The target was the putative uridine kinase C227.14 of Schizosaccharomyces pombe. Its site combined a leucine-rich helical surface with neighbouring loops and was bordered by acidic and basic residues.

Target sequence: MALQVDAPDVSSYDELYNRAVELLKHQQRVLIGLAGGPGSGKSTLCAILAKAWNERFGSEIVKIIPMDGFHYSLEELDRFDNPEKARALRGAEWTFDADLFYSLVRLMKKITDRELYAPSFDHAIGDPVVDDICVEPKNRILIFEGNYLLLNKPPWSDACKLYDIKAYLPVEHSVARARVAHRHLVSGLCATEEEAIERTDRNDMINLTFVEKNMVTPDIVLQQLRLKTVKTSSL

Starting nanobody (VHH): QWQLVESGGGLVQAGGSLRLSCTASGFTFSRYYMGWYRQTAGNEREWVAWITWGGKTIYADSVKGRFTISRDNAKNTVYLQMNSLKPEDTAVYYCAAIPEPGDYDYWGQGTPVTVSS

In silico complex, binder last:
Amino acid sequence: MALQVDAPDVSSYDELYNRAVELLKHQQRVLIGLAGGPGSGKSTLCAILAKAWNERFGSEIVKIIPMDGFHYSLEELDRFDNPEKARALRGAEWTFDADLFYSLVRLMKKITDRELYAPSFDHAIGDPVVDDICVEPKNRILIFEGNYLLLNKPPWSDACKLYDIKAYLPVEHSVARARVAHRHLVSGLCATEEEAIERTDRNDMINLTFVEKNMVTPDIVLQQLRLKTVKTSSL
Amino acid sequence: QWQLVESGGGLVQAGGSLRLSCTASGFTFSRYYMGWYRQTAGNEREWVAWITWGGKTIYADSVKGRFTISRDNAKNTVYLQMNSLKPEDTAVYYCAAIPEPGDYDYWGQGTPVTVSS
């Protein structure tokens, strides 16, 4: 009798993997732009896919580059015309350094034969960390993930011309709202559930709607991650 | 429209030092890696050094330990400090933004460096 446990069902994403691997037959590097609004679960999905695909391939062929490393720093936001508003609405499209992001996508597409660096975001500090992510030649599949990767607005739309595959992870608004509010409470950004919901509605849900109304057509629309029951060997 | 202007080259004895400068305009300097390349007559341009947005440095093996690249974002300027110069370092030196800011490659006139034995 085998034990049954729930595990992420990554087979739903085999089409994306197979398209990326097919492109690798003809080019050194494949860029995937994976967009989803706040609360879509895109970061979790990307982490699960990178682990599964690296194991399947037998090396670290996949590297994830989150868009959150491209937030303007708090110091930079303090130089905006209305710094209090900029901090309060952090996460809106205009609070990211889109020109730096576009420069990075161009760099990663063009240079494949030496190490390159991308910024990350440190949630404990609440600010980006420059040069924190190292991309090596062995990282032949780069997954950029973030809210605005498919936004139909320059320079985001210019970056879209460079992705080999444009992927979108939709989310039901009620699910996104619940996930984001919970995250605000657990992270300590908000002290109460009421405060977390209000912040989510005023900021994150507006950003989600903005993305949905203003994106280029994706090549692939992804399904939400599902669990499957798998059998384990008897101990 | 965007420009890179190299300076600081000259004639120097082997074992000597020079400091090159490159001033940029017409693009947002802080959003690019900056680098130095060099070229001798009849050869392709050779990569020398890069510096990232955050100041990490990457060098060609032929110059590692002798050359130092740095940047000053407030002055839109990248530098190359060249120490322990050898006759084989003789070349025209060019700076670059990586990736190029426009739709096409741009190379300034460069700054010539001659290292005499």

All structures and binding outcomes described here were predicted computationally, not measured. Residues are numbered sequentially along each chain, not by an antibody scheme.

In the starting model, binder Y33, W50, W53 and P99 covered a hydrophobic patch formed by target L100, L104, L107, I111 and L116. Around it, binder R31 and E100 formed salt bridges with target D97 and K110, respectively. Each variant was built on the current lead, initially this design.

## Variant 1: W50F+I98F

Binder W50, in CDR2, lay against target I111, R114 and L116, while I98, in CDR3, only grazed target L107. With W50F+I98F, the binder was predicted to grip better and became the current lead.

F50 kept all three partners, and F98 met target I111. Binder Y37, T52 and I58 gained contacts with target R114, D131 and Y117, respectively, while binder R31 and W53 lost some of theirs. A smaller ring apparently sufficed at position 50, although neither swap could be credited alone.

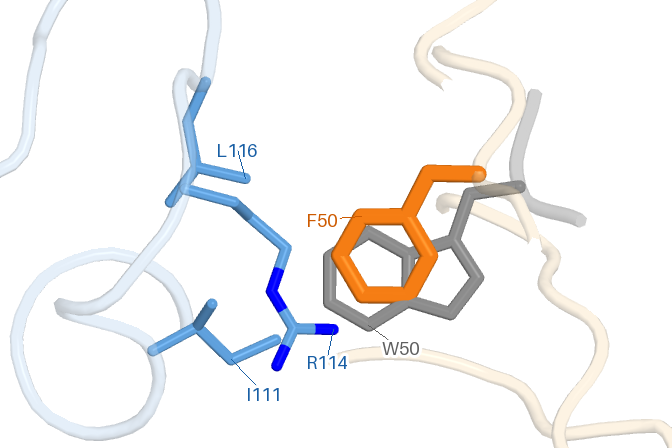
W50F beside target I111, R114 and L116, with the old side chain gray, the new one orange and target residues blue. Throughout, dashed lines are the polar contacts of just the one model drawn; some don't hold up in repeat predictions, and the text doesn't count them.

## Variant 2: G54V+E100D

The backbone of binder G54, in CDR2, hydrogen-bonded to target D131. In CDR3, E100 made a backbone hydrogen bond to target R106 and a salt bridge with K110. G54V+E100D greatly weakened predicted affinity and was discarded.

The binder could not be placed reliably, so its new contacts were unknown. Valine restricts a backbone that glycine leaves flexible, and aspartate has a shorter reach than glutamate; either might have been responsible.

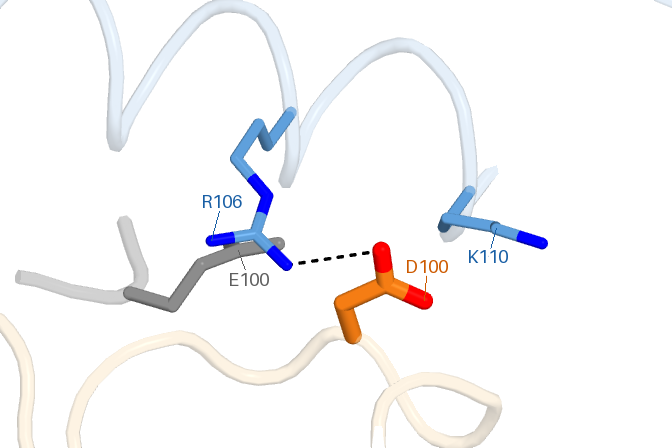
E100D near target R106 and K110, with the old binder laid onto the new pose.

## Variant 3: Y33W+D105N

Binder Y33, in CDR1, rested on target L107 and L116 and hydrogen-bonded to the Y117 backbone. In CDR3, D105 paired with target K110. The prediction made Y33W+D105N a loser by a wide margin, and the current lead stood.

No dependable binding geometry emerged. Tryptophan is bulkier than tyrosine and lacks its hydroxyl, while asparagine cannot form a salt bridge, so either swap could have removed an anchor.

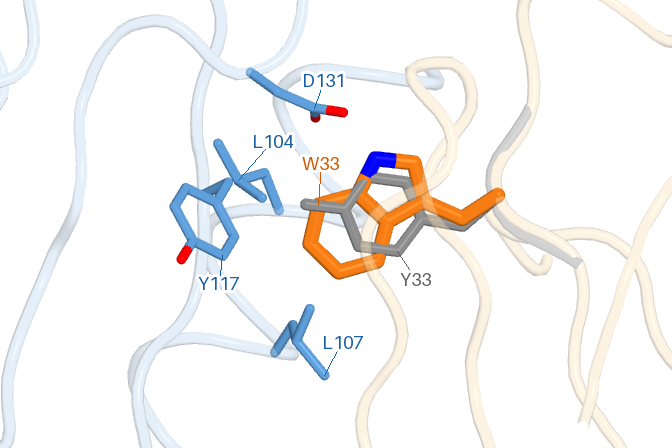
Y33W near target L104, L107, Y117 and D131, with the old binder superposed on the new pose.

## Variant 4: F98I+Y104F

Both swaps lay in CDR3, where binder F98 touched target I111 and binder Y104 had no stable partner. Once F98I+Y104F was introduced, the modelled binder bound more tightly and became the current lead.

The restored I98 settled against target L107, and the hydrogen bond from binder Y37 to target R114 disappeared. Binder F104 made no lasting contact, so any contribution from it was probably indirect. An aromatic ring at position 98 was evidently dispensable.

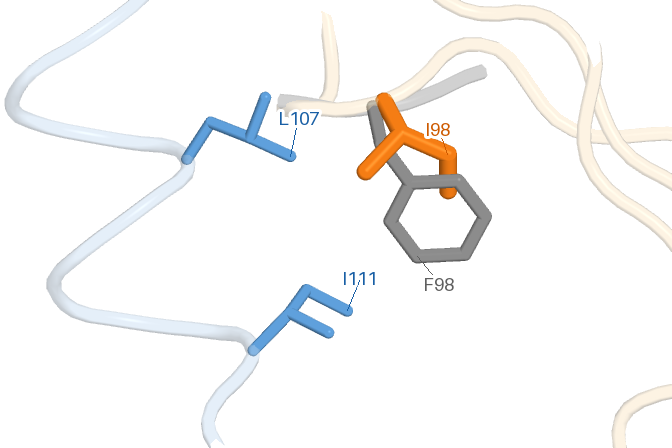
F98I beside target L107 and I111.

## Variant 5: W53F+Y106H

Binder W53, in CDR2, covered target L100 and L104, whereas Y106, in CDR3, had no regular partner. Against the current lead, W53F+Y106H was computed to be roughly equivalent and was not kept.

F53 covered the same leucines, and H106 remained unengaged. Binder R31 regained contacts with target D99 and S103, while binder P99 lost its contact with S103. These small shifts may have offset each other.

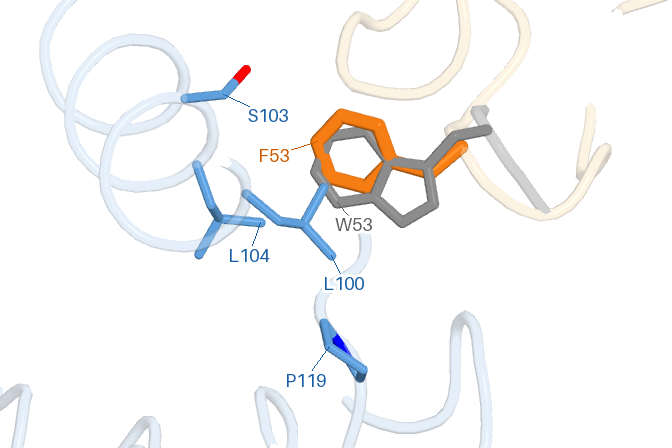
W53F among target L100, S103, L104 and P119.

## Variant 6: W53F

Here binder W53, which sat on target L100 and L104, was changed alone. W53F was expected to leave binding about as tight as before, so the current lead was retained.

F53 again reached both leucines, and binder R31 again engaged target D99 and S103. A single ring seemed sufficient for this patch, and comparison with variant 5 suggested that Y106H had mattered little.

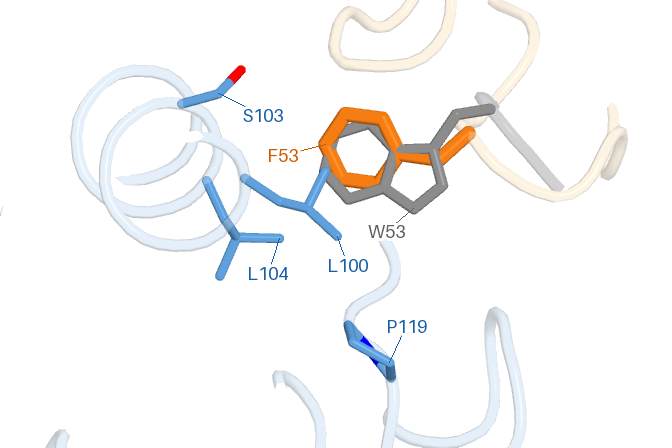
The single swap W53F with target L100, S103, L104 and P119.

## Variant 7: S30R+A96V+F104Y

Binder S30, in CDR1, and A96 and F104, in CDR3, all lacked persistent target contacts. With S30R+A96V+F104Y, the predicted grip was worse, and the swaps were dropped.

R30 only brushed target E76 and D97, and the other new residues found no partner. Binder R31 gained a backbone hydrogen bond to target S103, but binder T52 lost its packing against target D131. The contacts did not clearly explain the decline; the CDR3 swaps may have altered that loop's shape.

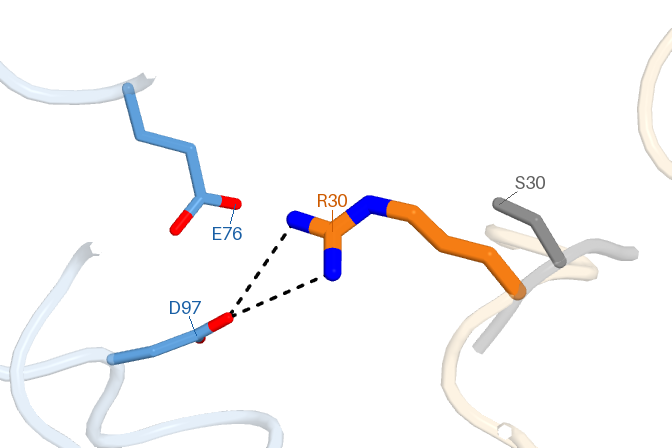
S30R near target E76 and D97.

## Variant 8: S30R+A97T+F104Y

Like binder S30 and F104, the CDR3 residue A97 had no steady hold on the target. S30R+A97T+F104Y sharply weakened computed affinity and was rejected.

None of the new side chains engaged the target, and binder I98 lost contact with target L107. A branched threonine might have displaced its neighbour I98, although that swap was not tested alone.

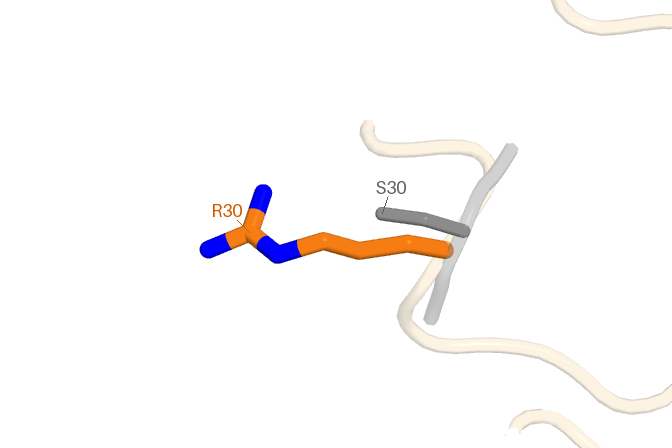
S30R, with no target residue close enough to be drawn.

## Variant 9: S30R+W53F+Y106S

Of binder S30, W53 and Y106, only W53 consistently touched the target, at L100 and L104. S30R+W53F+Y106S was a predicted winner for binding and became the current lead.

R30 now formed a salt bridge with target D97, F53 kept both leucines, and S106 had no stable contact. Binder R31 gained packing and a salt bridge with target D99, plus a backbone hydrogen bond to S103. Pairing two arginines with this acidic edge plausibly helped. However, W53F alone had been neutral and S30R had not formed this bridge in variants 7 or 8, so the gain belonged to the combination.

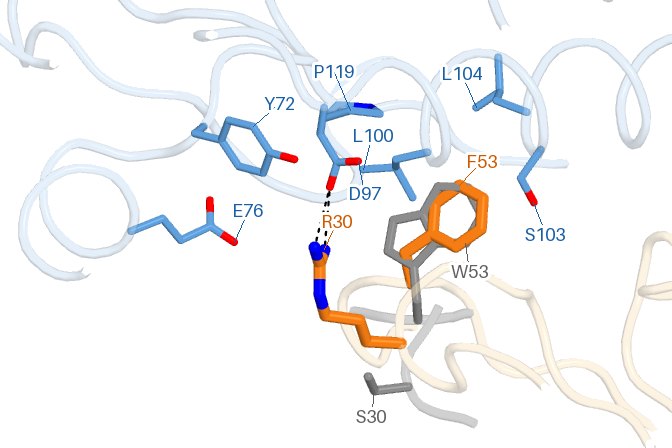
W53F and S30R with nearby target residues, including E76, D97, L100 and L104.

## Variant 10: I58H+F104Y+S106H

Binder I58, in CDR2, leaned on target E115 and Y117, while binder F104 and S106 had no fixed partners. Once I58H+F104Y+S106H was in place, the modelled binder bound more loosely, and the current lead stayed.

H58 touched target R114 instead, and the CDR3 replacements remained unengaged. Binder F50 lost its packing with target I111, as did binder T52 with target Y117 and D131, although binder G54 gained a backbone hydrogen bond to D131. Looser CDR2 packing was a possible cause.

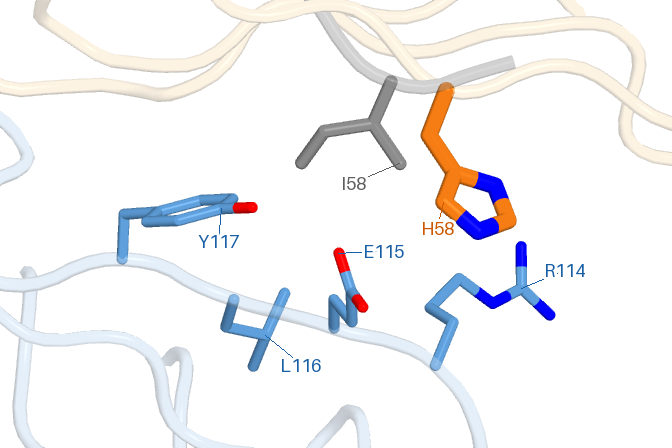
I58H beside target R114, E115, L116 and Y117.

## Variant 11: I58Q

This swap replaced only binder I58, the partner of target E115 and Y117. Relative to the current lead, I58Q gave weaker predicted binding and was set aside.

Q58 hydrogen-bonded to the target E115 backbone, and binder F50, T52 and G54 showed the same losses and gain as in variant 10. Two polar replacements had thus accompanied the same rearrangement, suggesting that isoleucine against target Y117 helped seat CDR2 in a way that added hydrogen bonds could not replace.

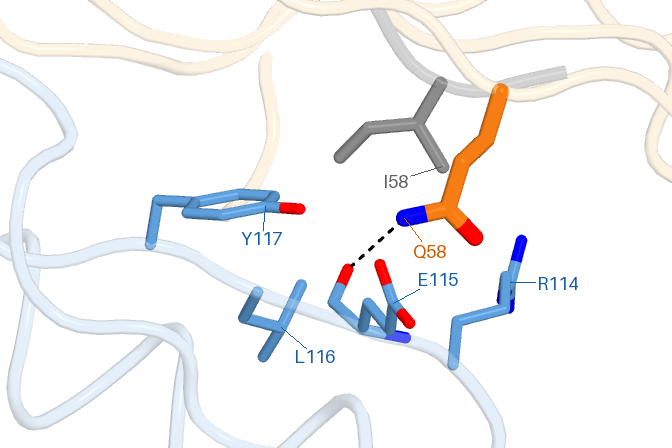
I58Q beside target R114, E115, L116 and Y117.

## Variant 12: F50Y+F104Y+S106H

Binder F50 nestled among target I111, R114 and L116; binder F104 and S106 made no sustained contact. F50Y+F104Y+S106H was expected to leave the binder less tightly bound and was not carried forward.

Y50 kept those partners and added a hydrogen bond to target R114, while the other two positions stayed unengaged. The contacts did not explain the loss. Burying a hydroxyl may have been costly, or the CDR3 swaps may have acted indirectly.

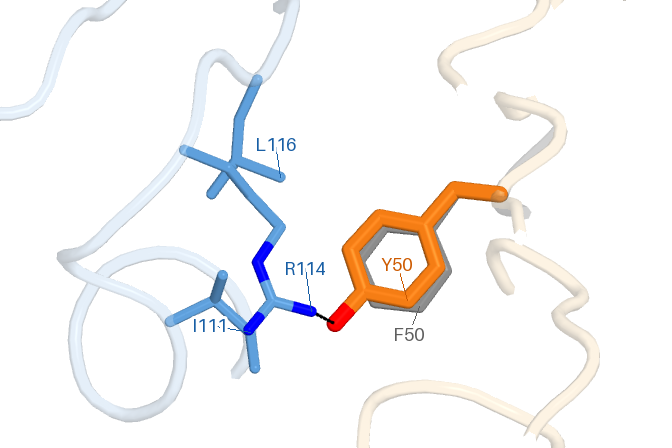
F50Y among target I111, R114 and L116.

## Variant 13: F104W+S106H

Neither binder F104 nor S106, both in CDR3, touched the target consistently. With F104W+S106H, the binder was predicted to grip slightly worse, leaving the current lead unchanged.

The new residues also lacked partners, but binder D105, lying between them, lost its salt bridge with target K110. Its neighbours may therefore have helped to orient it.

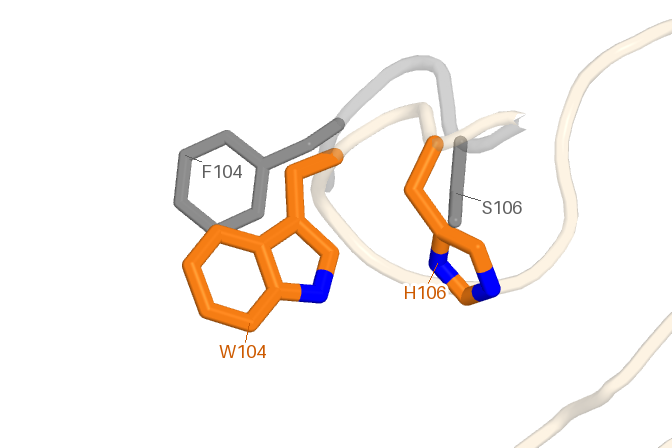
F104W and S106H, with no target residue near enough to be shown.

## Variant 14: F53L+S106H

Binder F53 spanned target L100 and L104, whereas binder S106 had no lasting contact. F53L+S106H weakened modelled affinity and was not retained.

L53 reached only target L104, and H106 found no partner. Binder T52 and I58 lost packing with target Y117, and T52 also with D131, while binder G54 gained a backbone hydrogen bond to D131. Leucine was perhaps too small for a patch that both aromatic residues had covered, although S106H could have contributed.

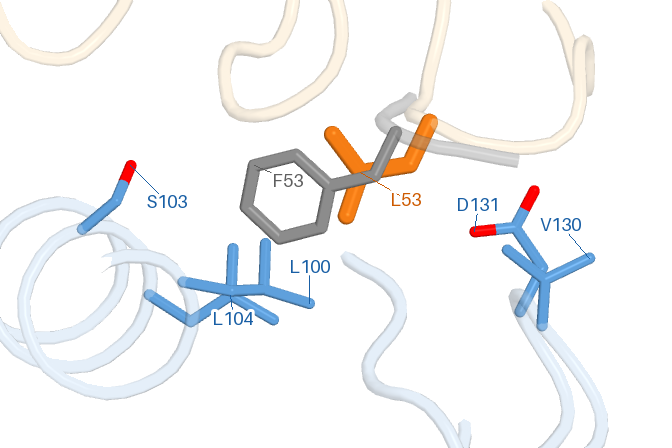
F53L near target L100, S103, L104, V130 and D131.

## Final design and target preferences

The best design was variant 9, which carried S30R+W50F+W53F+Y104F+Y106S relative to the starting nanobody and was predicted to bind far better, with a confidently modelled interface.

Final sequence: QWQLVESGGGLVQAGGSLRLSCTASGFTFRRYYMGWYRQTAGNEREWVAFITFGGKTIYADSVKGRFTISRDNAKNTVYLQMNSLKPEDTAVYYCAAIPEPGDFDSWGQGTPVTVSS

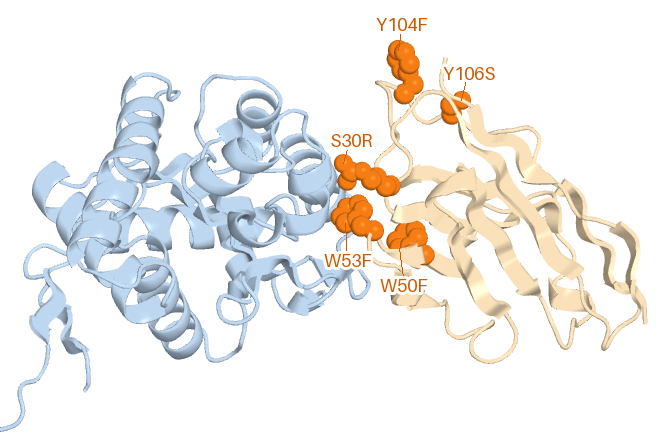
The final complex, with the target pale blue, the binder pale orange and side chains that differ from the start as orange spheres.

The predictions favored a hydrophobic centre: binder Y33 on target L107 and L116, phenylalanine at binder position 50 against target I111, R114 and L116, and an aromatic ring at binder position 53 across target L100 and L104. Binder I58 extended this packing to target Y117, and binder I98 and P99 covered target L107. At the rim, the models favored complementary charges, with binder R30 and R31 facing the acidic target pair D97 and D99, and binder E100 and D105 facing the basic pair R106 and K110.

The predictions disfavored polar residues at binder position 58, even when hydrogen bonds were gained. Other binder swaps to avoid were implicated only in combination: Y33W, F50Y, F53L, G54V, branched residues at 96 or 97, and shortening or neutralizing the CDR3 acids. Binder F104 and S106 also appeared worth keeping, although neither made steady contact with the target.